The target is an N-acetyltransferase from Actinomycetes, or possibly one domain of it, and the binder is a nanobody.

Target sequence: MTSQGTEESGTSDVSVTNDEAGQQYTASLDGESVGTAAYERSGDSIVFTHTVVEPAAEGRGVGSALVRHALDEAREQQLTVVPKCQFVAAYIERHPEYQDLTN

Starting nanobody: QVQLQESGGGLVQAGGSLRLSCAASERTFSELILGWFRQAPGREREFLAQIGSRGIRTYYAESVKDRTTISRDNAKNTVYLEMNNLNADDTGIYFCAAAWDFESDSVDEIDYWGQGTQVTVSS

Backbone model:
């Protein structure tokens, strides 16, 4: 889904990277950092502890982009996800395709 | 678990104003994006307005933006909807909604729904 219409359709415009040194995924819009999803690695588990979206960027799909990217990477790395962060837990509740990661 | 309770519904005269409030029982209320939706009989649930966790960003459905205001008071864990110049098309059940993140009009991204309050507009 590339240029799909308005800039407010949004998640195709959000760039997510893994800042491994900082133990967090970082989301950017227009080169500005607008959110983070912090984690702790423990063996074959990844524990999501805190998710923050900048208030001015709320409602633009930033948090969903962060969590989707992070969960897709966790699956690729065969990690068990521990969603201590309520944001991530709620996302998994709405997206049952990721529930197998928490077992 | 966020529990949302709407109040302020009832019978309203055409041309009048609607003032709804929605209270939450959870301290995480201030972290959530809040919104209002409504559902007329036989229709799908319709987005009206949303407000960011700090009240900085608001967004309104085009059809109502000229007569609608959303606000929040995080100290009271309450979100408000004011809508003026009501007509019969505004009759329906009004729902408070909360999410950790949602795009403006997406019902599918709502994490928590209130029970709804009936608003009936009469002439």
């Amino acid at each position: 889904m590339t240029s799909q219409g308005t800039e407010e359709s949004g998640t195709s415009d959000v760039s997510v990277t893994n800042d491994e040194a900082g133990q967090q995924y970082t989301a950017s819009l227009d080169g500005e950092s607008v959110g983070t999803a912090a984690y702790e690695r423990s063996g074959d588990s990844i524990v999501f502890t805190h998710t923050v979206v900048e208030p001015a960027a709320e409602g633009r799909g930033v948090g969903s982009a962060l969590v989707r990217h992070a969960l897709d990477e966790a699956r690729e790395q065969q990690l068990t996800v521990v969603p201590k962060c309520q944001f991530v837990a709620a996302y998994i509740e709405r997206h049952p395709e990721y529930q197998d990661l928490t077992n | 678990q966020v529990q949302l309770q709407e109040s302020g519904g009832g019978l309203v005269q055409a041309g009048g104003s609607l003032r709804l409030s929605c209270a939450a029982s959870e301290r995480t209320f201030s972290e959530l994006i809040l919104g209002w939706f409504r559902q007329a009989p036989g229709r799908e649930r319709e987005f009206l307005a949303q407000i960011g966790s700090r009240g900085i960003r608001t967004y309104y459905a085009e059809s109502v933006k000229d007569r609608t205001t959303i606000s929040r008071d995080n100290a009271k864990n309450t979100v408000y909807l004011e809508m003026n110049n009501l007509n019969a098309d505004d009759t329906g059940i009004y729902f408070c909604a909360a999410a950790w993140d949602f795009e403006s009009d997406s019902v599918d991204e709502i994490d928590y729904w209130g029970q709804g309050t009936q608003v009936t507009v009469s002439s």

The site centers on a glycine-rich target loop, E58 to G61, lying between a short helical turn at P55 to A57 and a helix that begins with V62, G63 and S64. Alongside it, another target helix presents Q86, F87, A90 and R94, with H95 just beyond. Residues are numbered sequentially along each chain, without an antibody numbering scheme.

At the start, the nanobody's CDR1 and CDR2 loops gather around target E58, while CDR3 reaches both longer helices. All structures and binding outcomes here are computed, and none has been measured. Each candidate adds substitutions to the working design, the best so far, and is ranked against it.

## Candidate 1: F102H + E109Y

In CDR3, F102 grazes target G59 and R60, while E109 lightly touches target S64 and R94. The candidate ranks far lower, with no reliable binding pose. Such faint contacts do not explain the drop, and the starting design stays.

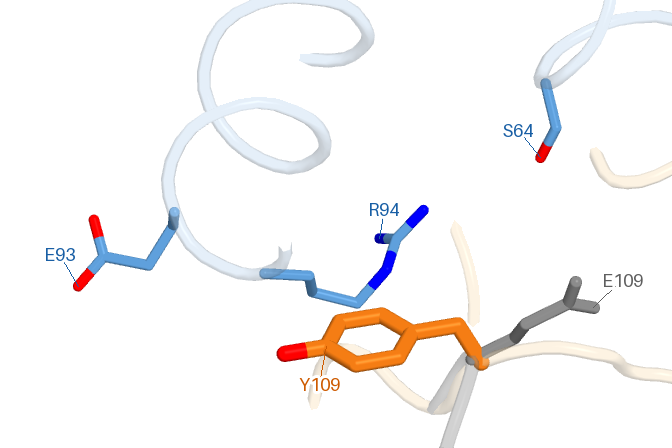
E109Y overlaid on the earlier pose near target S64, E93 and R94, with the old side chain gray, the new one orange and the target's residues blue. The close-ups each come from a single predicted structure, whose polar contacts are dashed; the text follows the consensus of the predictions, so the two can differ.

## Candidate 2: S53T + S104D

S53 in CDR2 hydrogen-bonds to target E58 through both backbone and side chain. S104 in CDR3 only brushes target G59. This pair ranks higher and becomes the working design.

T53 keeps the bonds and also packs against target E58, while D104 makes a backbone-to-backbone hydrogen bond with target G59. Elsewhere, binder I56 settles against target P55, and binder R57 and E109 gain hydrogen bonds to the target's G59 backbone and H95, respectively. Threonine may help by adding a methyl group while keeping the hydroxyl, though either substitution could be responsible.

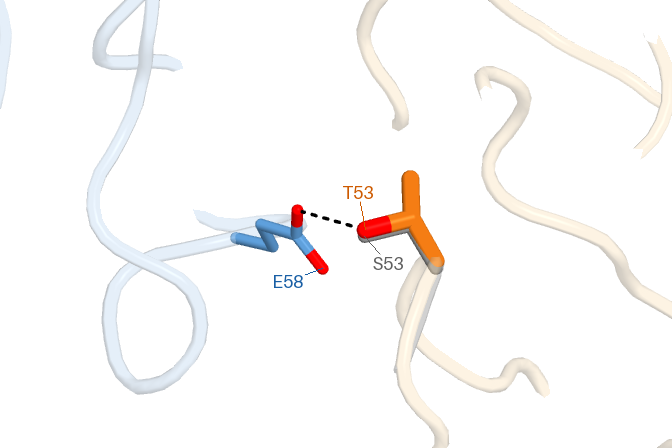
S53T beside target E58.

## Candidate 3: I56T + I110T

Binder I56 rests against target P55, and binder I110 just reaches target R94. With threonine at both positions, the design ranks far lower and cannot be placed with confidence. A smaller, more polar side chain may be a poorer partner for the proline ring, but I110T could matter too.

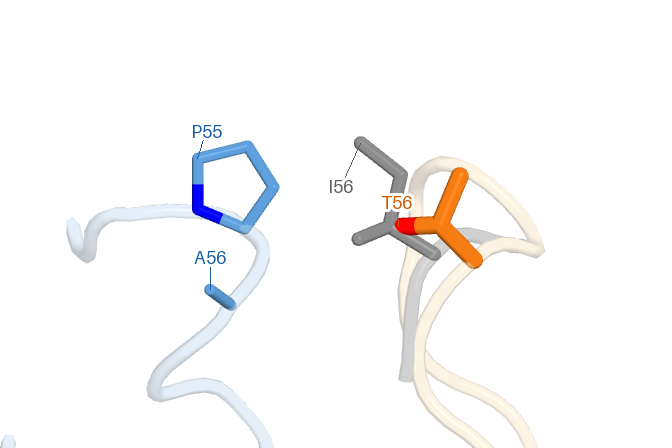
I56T overlaid on the earlier pose, with target P55 and A56.

## Candidate 4: T58I + V107E

Neither T58 in CDR2 nor V107 in CDR3 has a consistent contact with the target. The candidate ranks higher, and both substitutions carry forward.

The new side chains also lack steady target contacts. However, binder Q50 and F102 now pack against target G59, Q50 hydrogen-bonds to its backbone, and binder E103 loses its packing on target G61. The benefit is probably indirect, perhaps through the way the binder's loops sit.

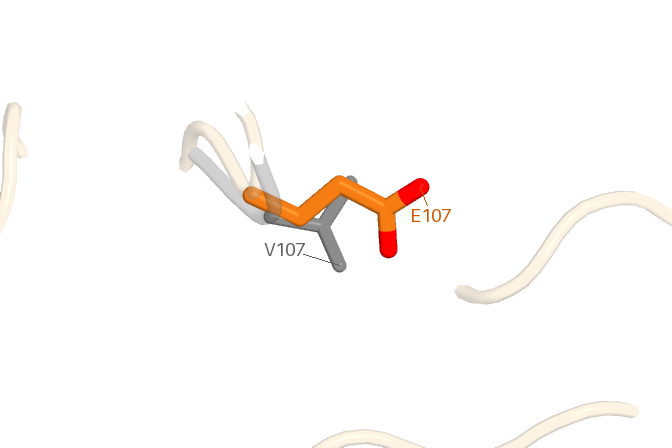
V107E, with no target residue near enough to draw.

## Candidate 5: T53F + E103L

Binder T53 holds target E58 through hydrogen bonds and packing. Binder E103 skims target T11, G59, G61, S64 and R68. The result ranks far lower, and no convincing pose emerges. Phenylalanine removes the hydroxyl and adds a large ring, a plausible mismatch beside the target's glutamate, although E103L may contribute.

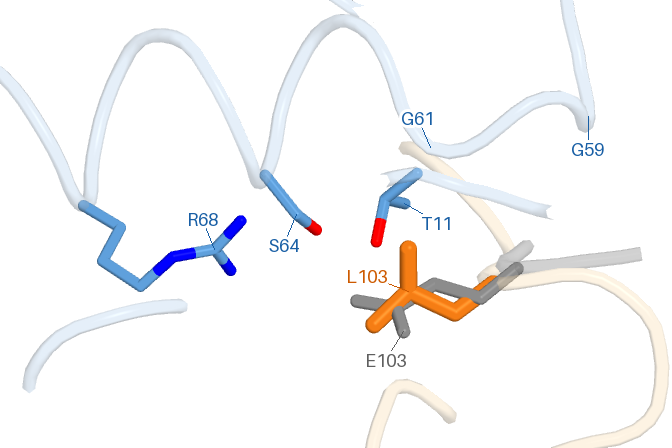
E103L among target T11, G59, G61, S64 and R68.

## Candidate 6: G52K + F102W

Binder G52 barely reaches target E58. Binder F102 packs against target G59 and pairs its backbone with those of target R60 and G61. This candidate ranks far lower.

The pose shifts: K52 packs against target E58, and W102 keeps only a glancing contact with target G59. New contacts appear, including a hydrogen bond from binder T28 to target Q86, but binder I33 and Q50 lose their hold on the target loop. Added bulk at either position may push the binder out of register.

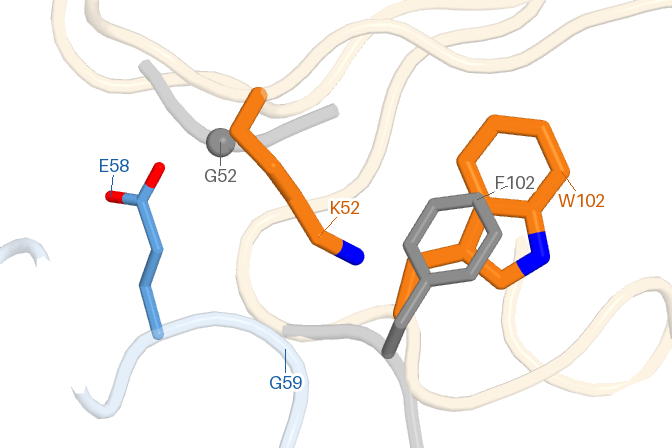
F102W + G52K with target E58 and G59.

## Candidate 7: T53Y + D101S

Binder T53 bonds to target E58. Binder D101 packs against target G61 and F87 and hydrogen-bonds to the backbone of target V62, G63 and S64, as well as the S64 side chain. The pair ranks far lower, without a dependable pose.

The first turn of a helix exposes backbone NH groups that suit a carboxylate. Short, neutral serine probably serves them poorly, and tyrosine may also crowd target E58.

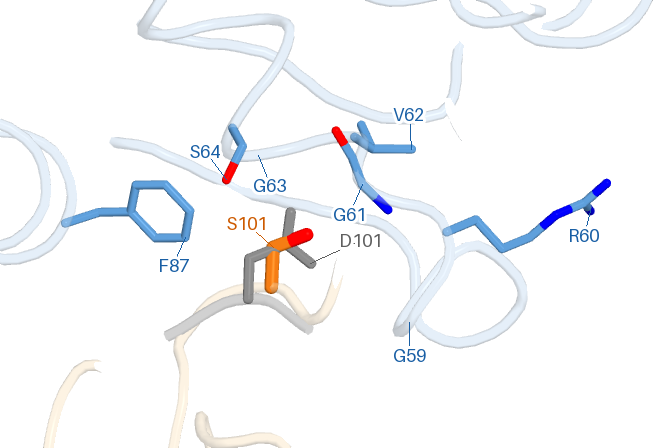
D101S with target G59 through S64 and F87.

## Candidate 8: D104L + I110L

Binder D104 shares a backbone hydrogen bond with target G59, while binder I110 grazes target R94. The double leucine variant ranks far lower.

L110 still grazes the same arginine, but L104 loses the bond. Binder Q50 also lets go of target G59, and binder I56 of target P55. Leucine has the same backbone groups as aspartate, so the lost bond suggests a change in loop shape.

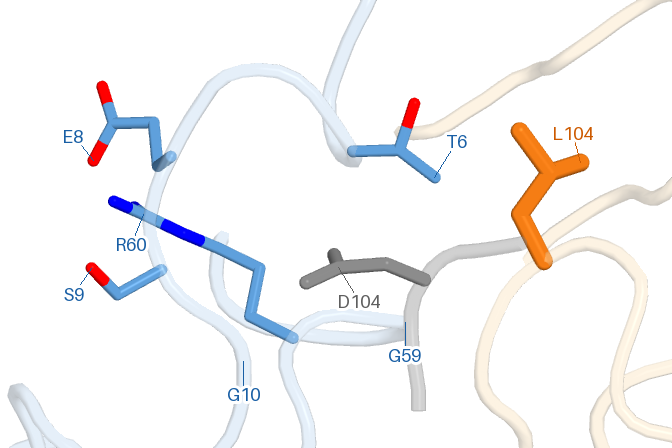
D104L near target T6, E8, S9, G10, G59 and R60.

## Candidate 9: R57Y + I110L

Binder R57 lies against target A56 and R60, despite sharing the latter's charge, and hydrogen-bonds to the backbone of target E58 and G59. Binder I110 has only its light touch on target R94. The candidate ranks far lower and has no trustworthy pose. Since a pose survives with I110L in candidate 8, suspicion leans toward the loss of arginine's bonds.

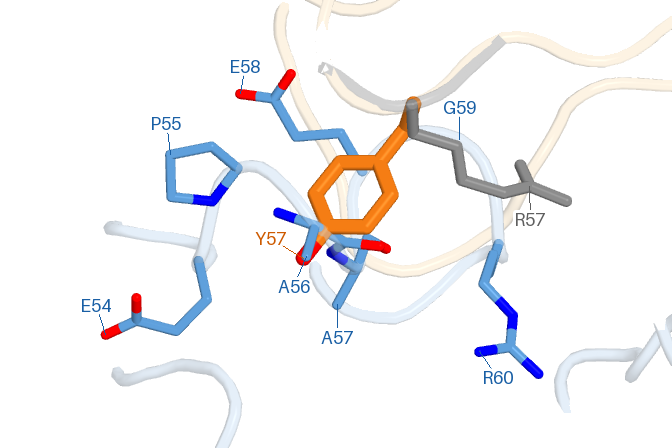
R57Y overlaid on the earlier pose, beside target E54 through R60.

## Candidate 10: T53W + R57K

Both original CDR2 residues hydrogen-bond to target E58, and R57 also reaches target A56, G59 and R60. Replacing them gives a design that ranks far lower, its placement uncertain. Tryptophan may be too large, and lysine keeps the charge but lacks arginine's broad array of hydrogen-bond donors. The two effects cannot be separated here.

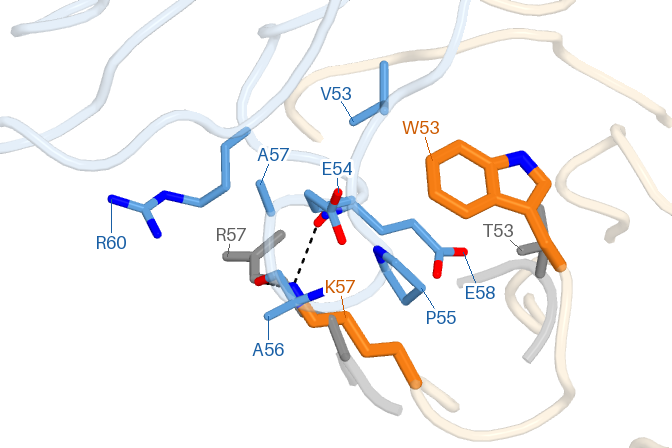
R57K + T53W near target V53 through E58 and R60.

## Candidate 11: R54N + D104Y

Binder R54 sits against target P55, and binder D104 bonds to the backbone of target G59. This combination ranks far lower.

N54 preserves the proline contact, whereas Y104 merely brushes the glycine. Binder D101 gains packing on target G63, but binder Q50 and I56 lose the same contacts as in candidate 8. That repetition hints that D104 helps organize the wider interface.

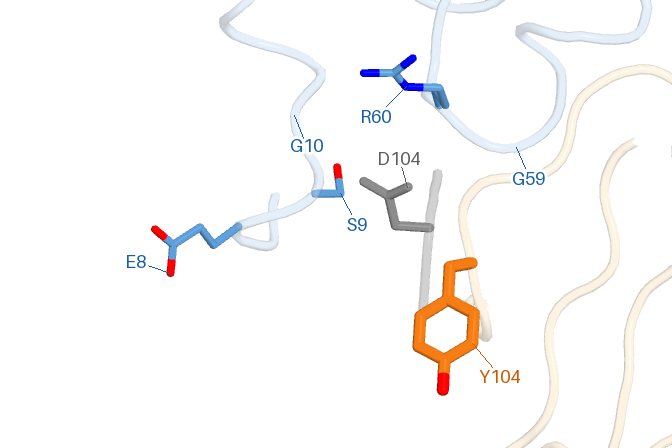
D104Y near target E8, S9, G10, G59 and R60.

## Candidate 12: G52D + T53H

These CDR2 neighbors both meet target E58, G52 faintly and T53 through bonds and packing. The candidate ranks far lower, and its pose is unresolved. Aspartate could repel the target's glutamate, while histidine may be too bulky for threonine's place.

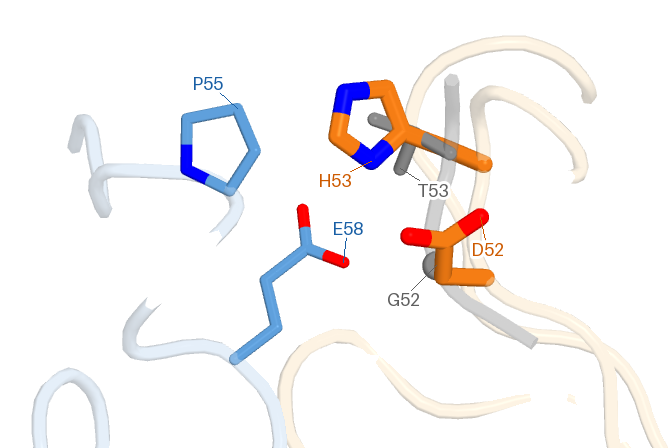
T53H + G52D beside target P55 and E58.

## Candidate 13: R57I + Y59N

Binder R57 bonds to the target loop's backbone and packs against target A56 and R60. Binder Y59 has no lasting target contact. Together the substitutions rank far lower.

I57 retains only the packing on target A56, and N59 makes no steady contact. Binder E103 regains target G61, but binder Q50 loses target G59 and binder I56 loses target P55. Isoleucine's side chain cannot donate hydrogen bonds, which likely accounts for some of the drop.

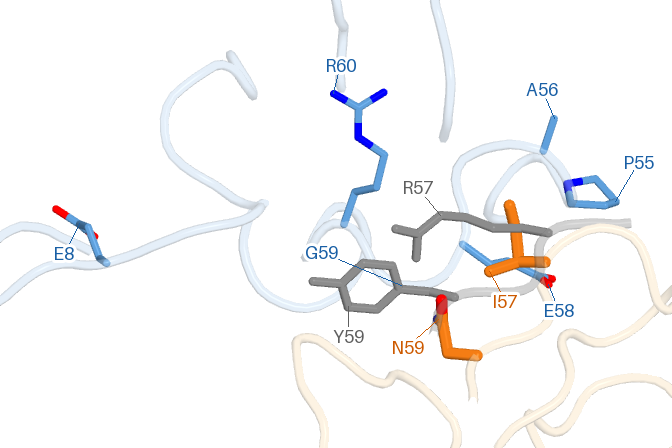
R57I + Y59N with target E8, P55, A56, E58, G59 and R60.

## Candidate 14: D101E + E109I

Binder D101 caps the target helix at V62 to S64. Binder E109 forms a salt bridge with target R94 and a hydrogen bond with target H95. The new design ranks far lower.

E101 bonds to the backbone of target G61 and G63 and still touches target F87, but the bonds to target V62 and S64 vanish. I109 offers target R94 only packing, and binder Q50 and R57 lose their bonds to target G59. Glutamate may be too long for the cap, and the missing salt bridge could add to the cost.

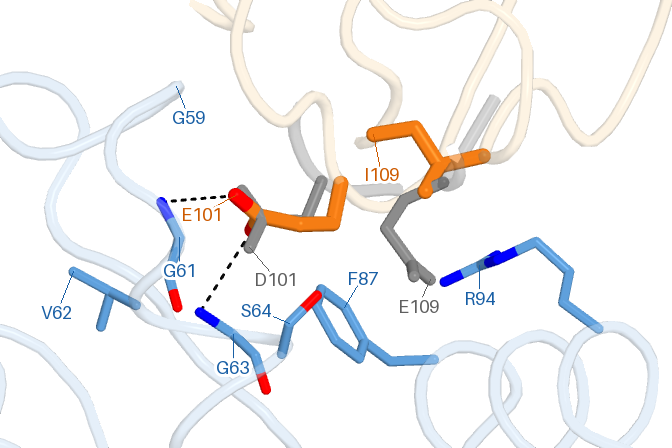
D101E + E109I with target G59, G61 through S64, F87 and R94.

## Candidate 15: T28L + Y59L

T28 in CDR1 lightly touches target Q86, while Y59 in CDR2 has no steady target partner. This candidate ranks higher and takes over as the working design.

L28 still only grazes the glutamine, and L59 gains no consistent contact. Binder D101, however, adds a hydrogen bond to the backbone of target G61. The leucines' own contacts do not explain the gain, which may reflect a subtle repositioning.

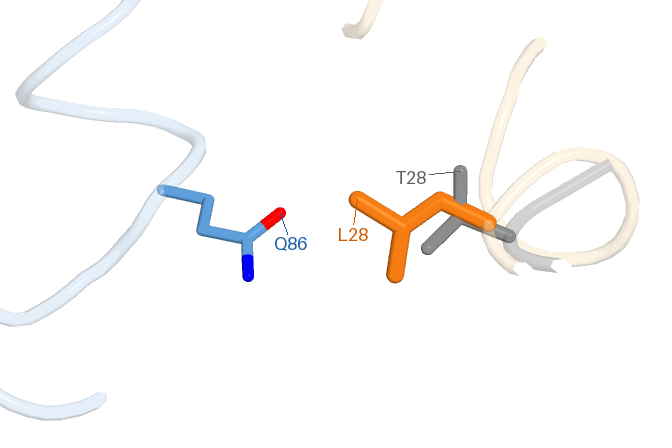
T28L beside target Q86.

## Candidate 16: R57F + E103L

Binder R57 bonds to the backbone of target E58 and G59, while binder E103 skims target G59 to G61, S64 and R68. The pair ranks far lower.

F57 packs against target E58 and G59, and L103 against target G61. Gone are arginine's hydrogen bonds, binder Q50's contacts with target G59 and binder D101's bond to target G61. Nonpolar packing appears to be a poor replacement for hydrogen bonding along this loop.

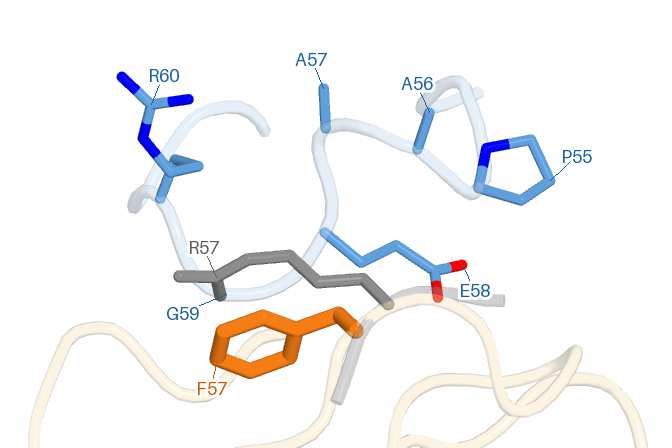
R57F beside target P55 through R60.

## Candidate 17: D101H + I110F

Binder D101 hydrogen-bonds along the target backbone from G61 to S64, and binder I110 sits at the fringe of target R94. The candidate ranks far lower, with no credible pose. Histidine's larger ring lacks a negative charge and probably cannot reproduce the helix cap, though I110F may share responsibility.

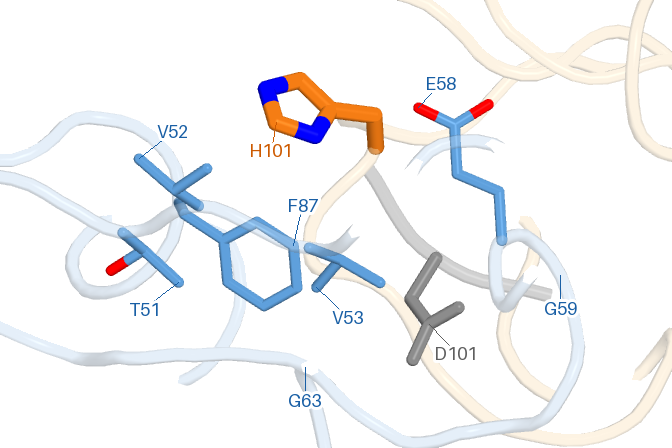
D101H overlaid on the earlier pose, with target T51 to V53, E58, G59, G63 and F87.

## The resulting design

The best design is candidate 15, which carries T28L + S53T + T58I + Y59L + S104D + V107E. It ranks far higher than the start, and its interface is predicted with confidence.

Final sequence: QVQLQESGGGLVQAGGSLRLSCAASERLFSELILGWFRQAPGREREFLAQIGTRGIRILYAESVKDRTTISRDNAKNTVYLEMNNLNADDTGIYFCAAAWDFEDDSEDEIDYWGQGTQVTVSS

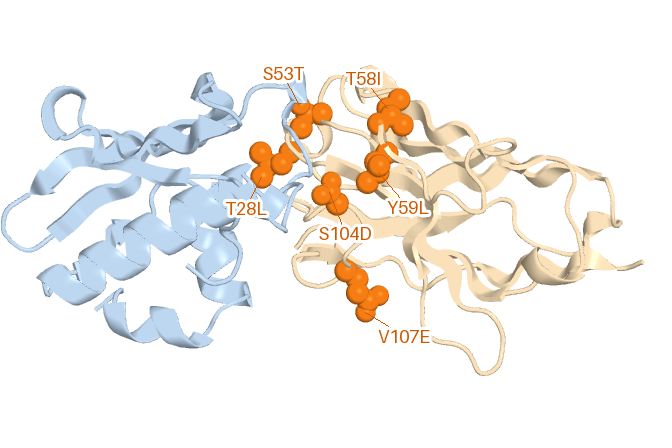
The final complex, with the target pale blue, the binder pale orange and the side chains that differ from the start as orange spheres.

## What this target wants

The predictions favor a binder that hydrogen-bonds to the target's exposed backbone from E58 to S64. On the binder, that means aspartate at 101 to cap the helix, arginine at 57 to reach the loop backbone, and a small hydroxyl-bearing residue such as threonine at 53 to meet target E58. Binder Q50, F102 and D104 complete the network. The last two bond through their backbones, yet their side chains may help set the geometry.

Around this core, the modelled interface uses packing and complementary charge. Binder I33 rests on target E58, binder R54 and I56 on target P55, and binder W100 on target Q86, F87 and A90. The binder's acidic E109 and D111 pair with target R94. Binder I33, Q50, W100 and D111 are never varied, so their roles rest on the structures alone.

The predictions disfavor rings at binder position 53, larger charged residues at 52, bulky hydrophobic ones at 104, and even conservative replacements for R57 or D101. Every candidate that alters F102, E109 or I110 also ranks far lower. Because the substitutions come in pairs, these individual preferences are inferences. The designs with better predicted binding keep the polar core and make modest changes within it, or alter positions with little or no direct contact with the target.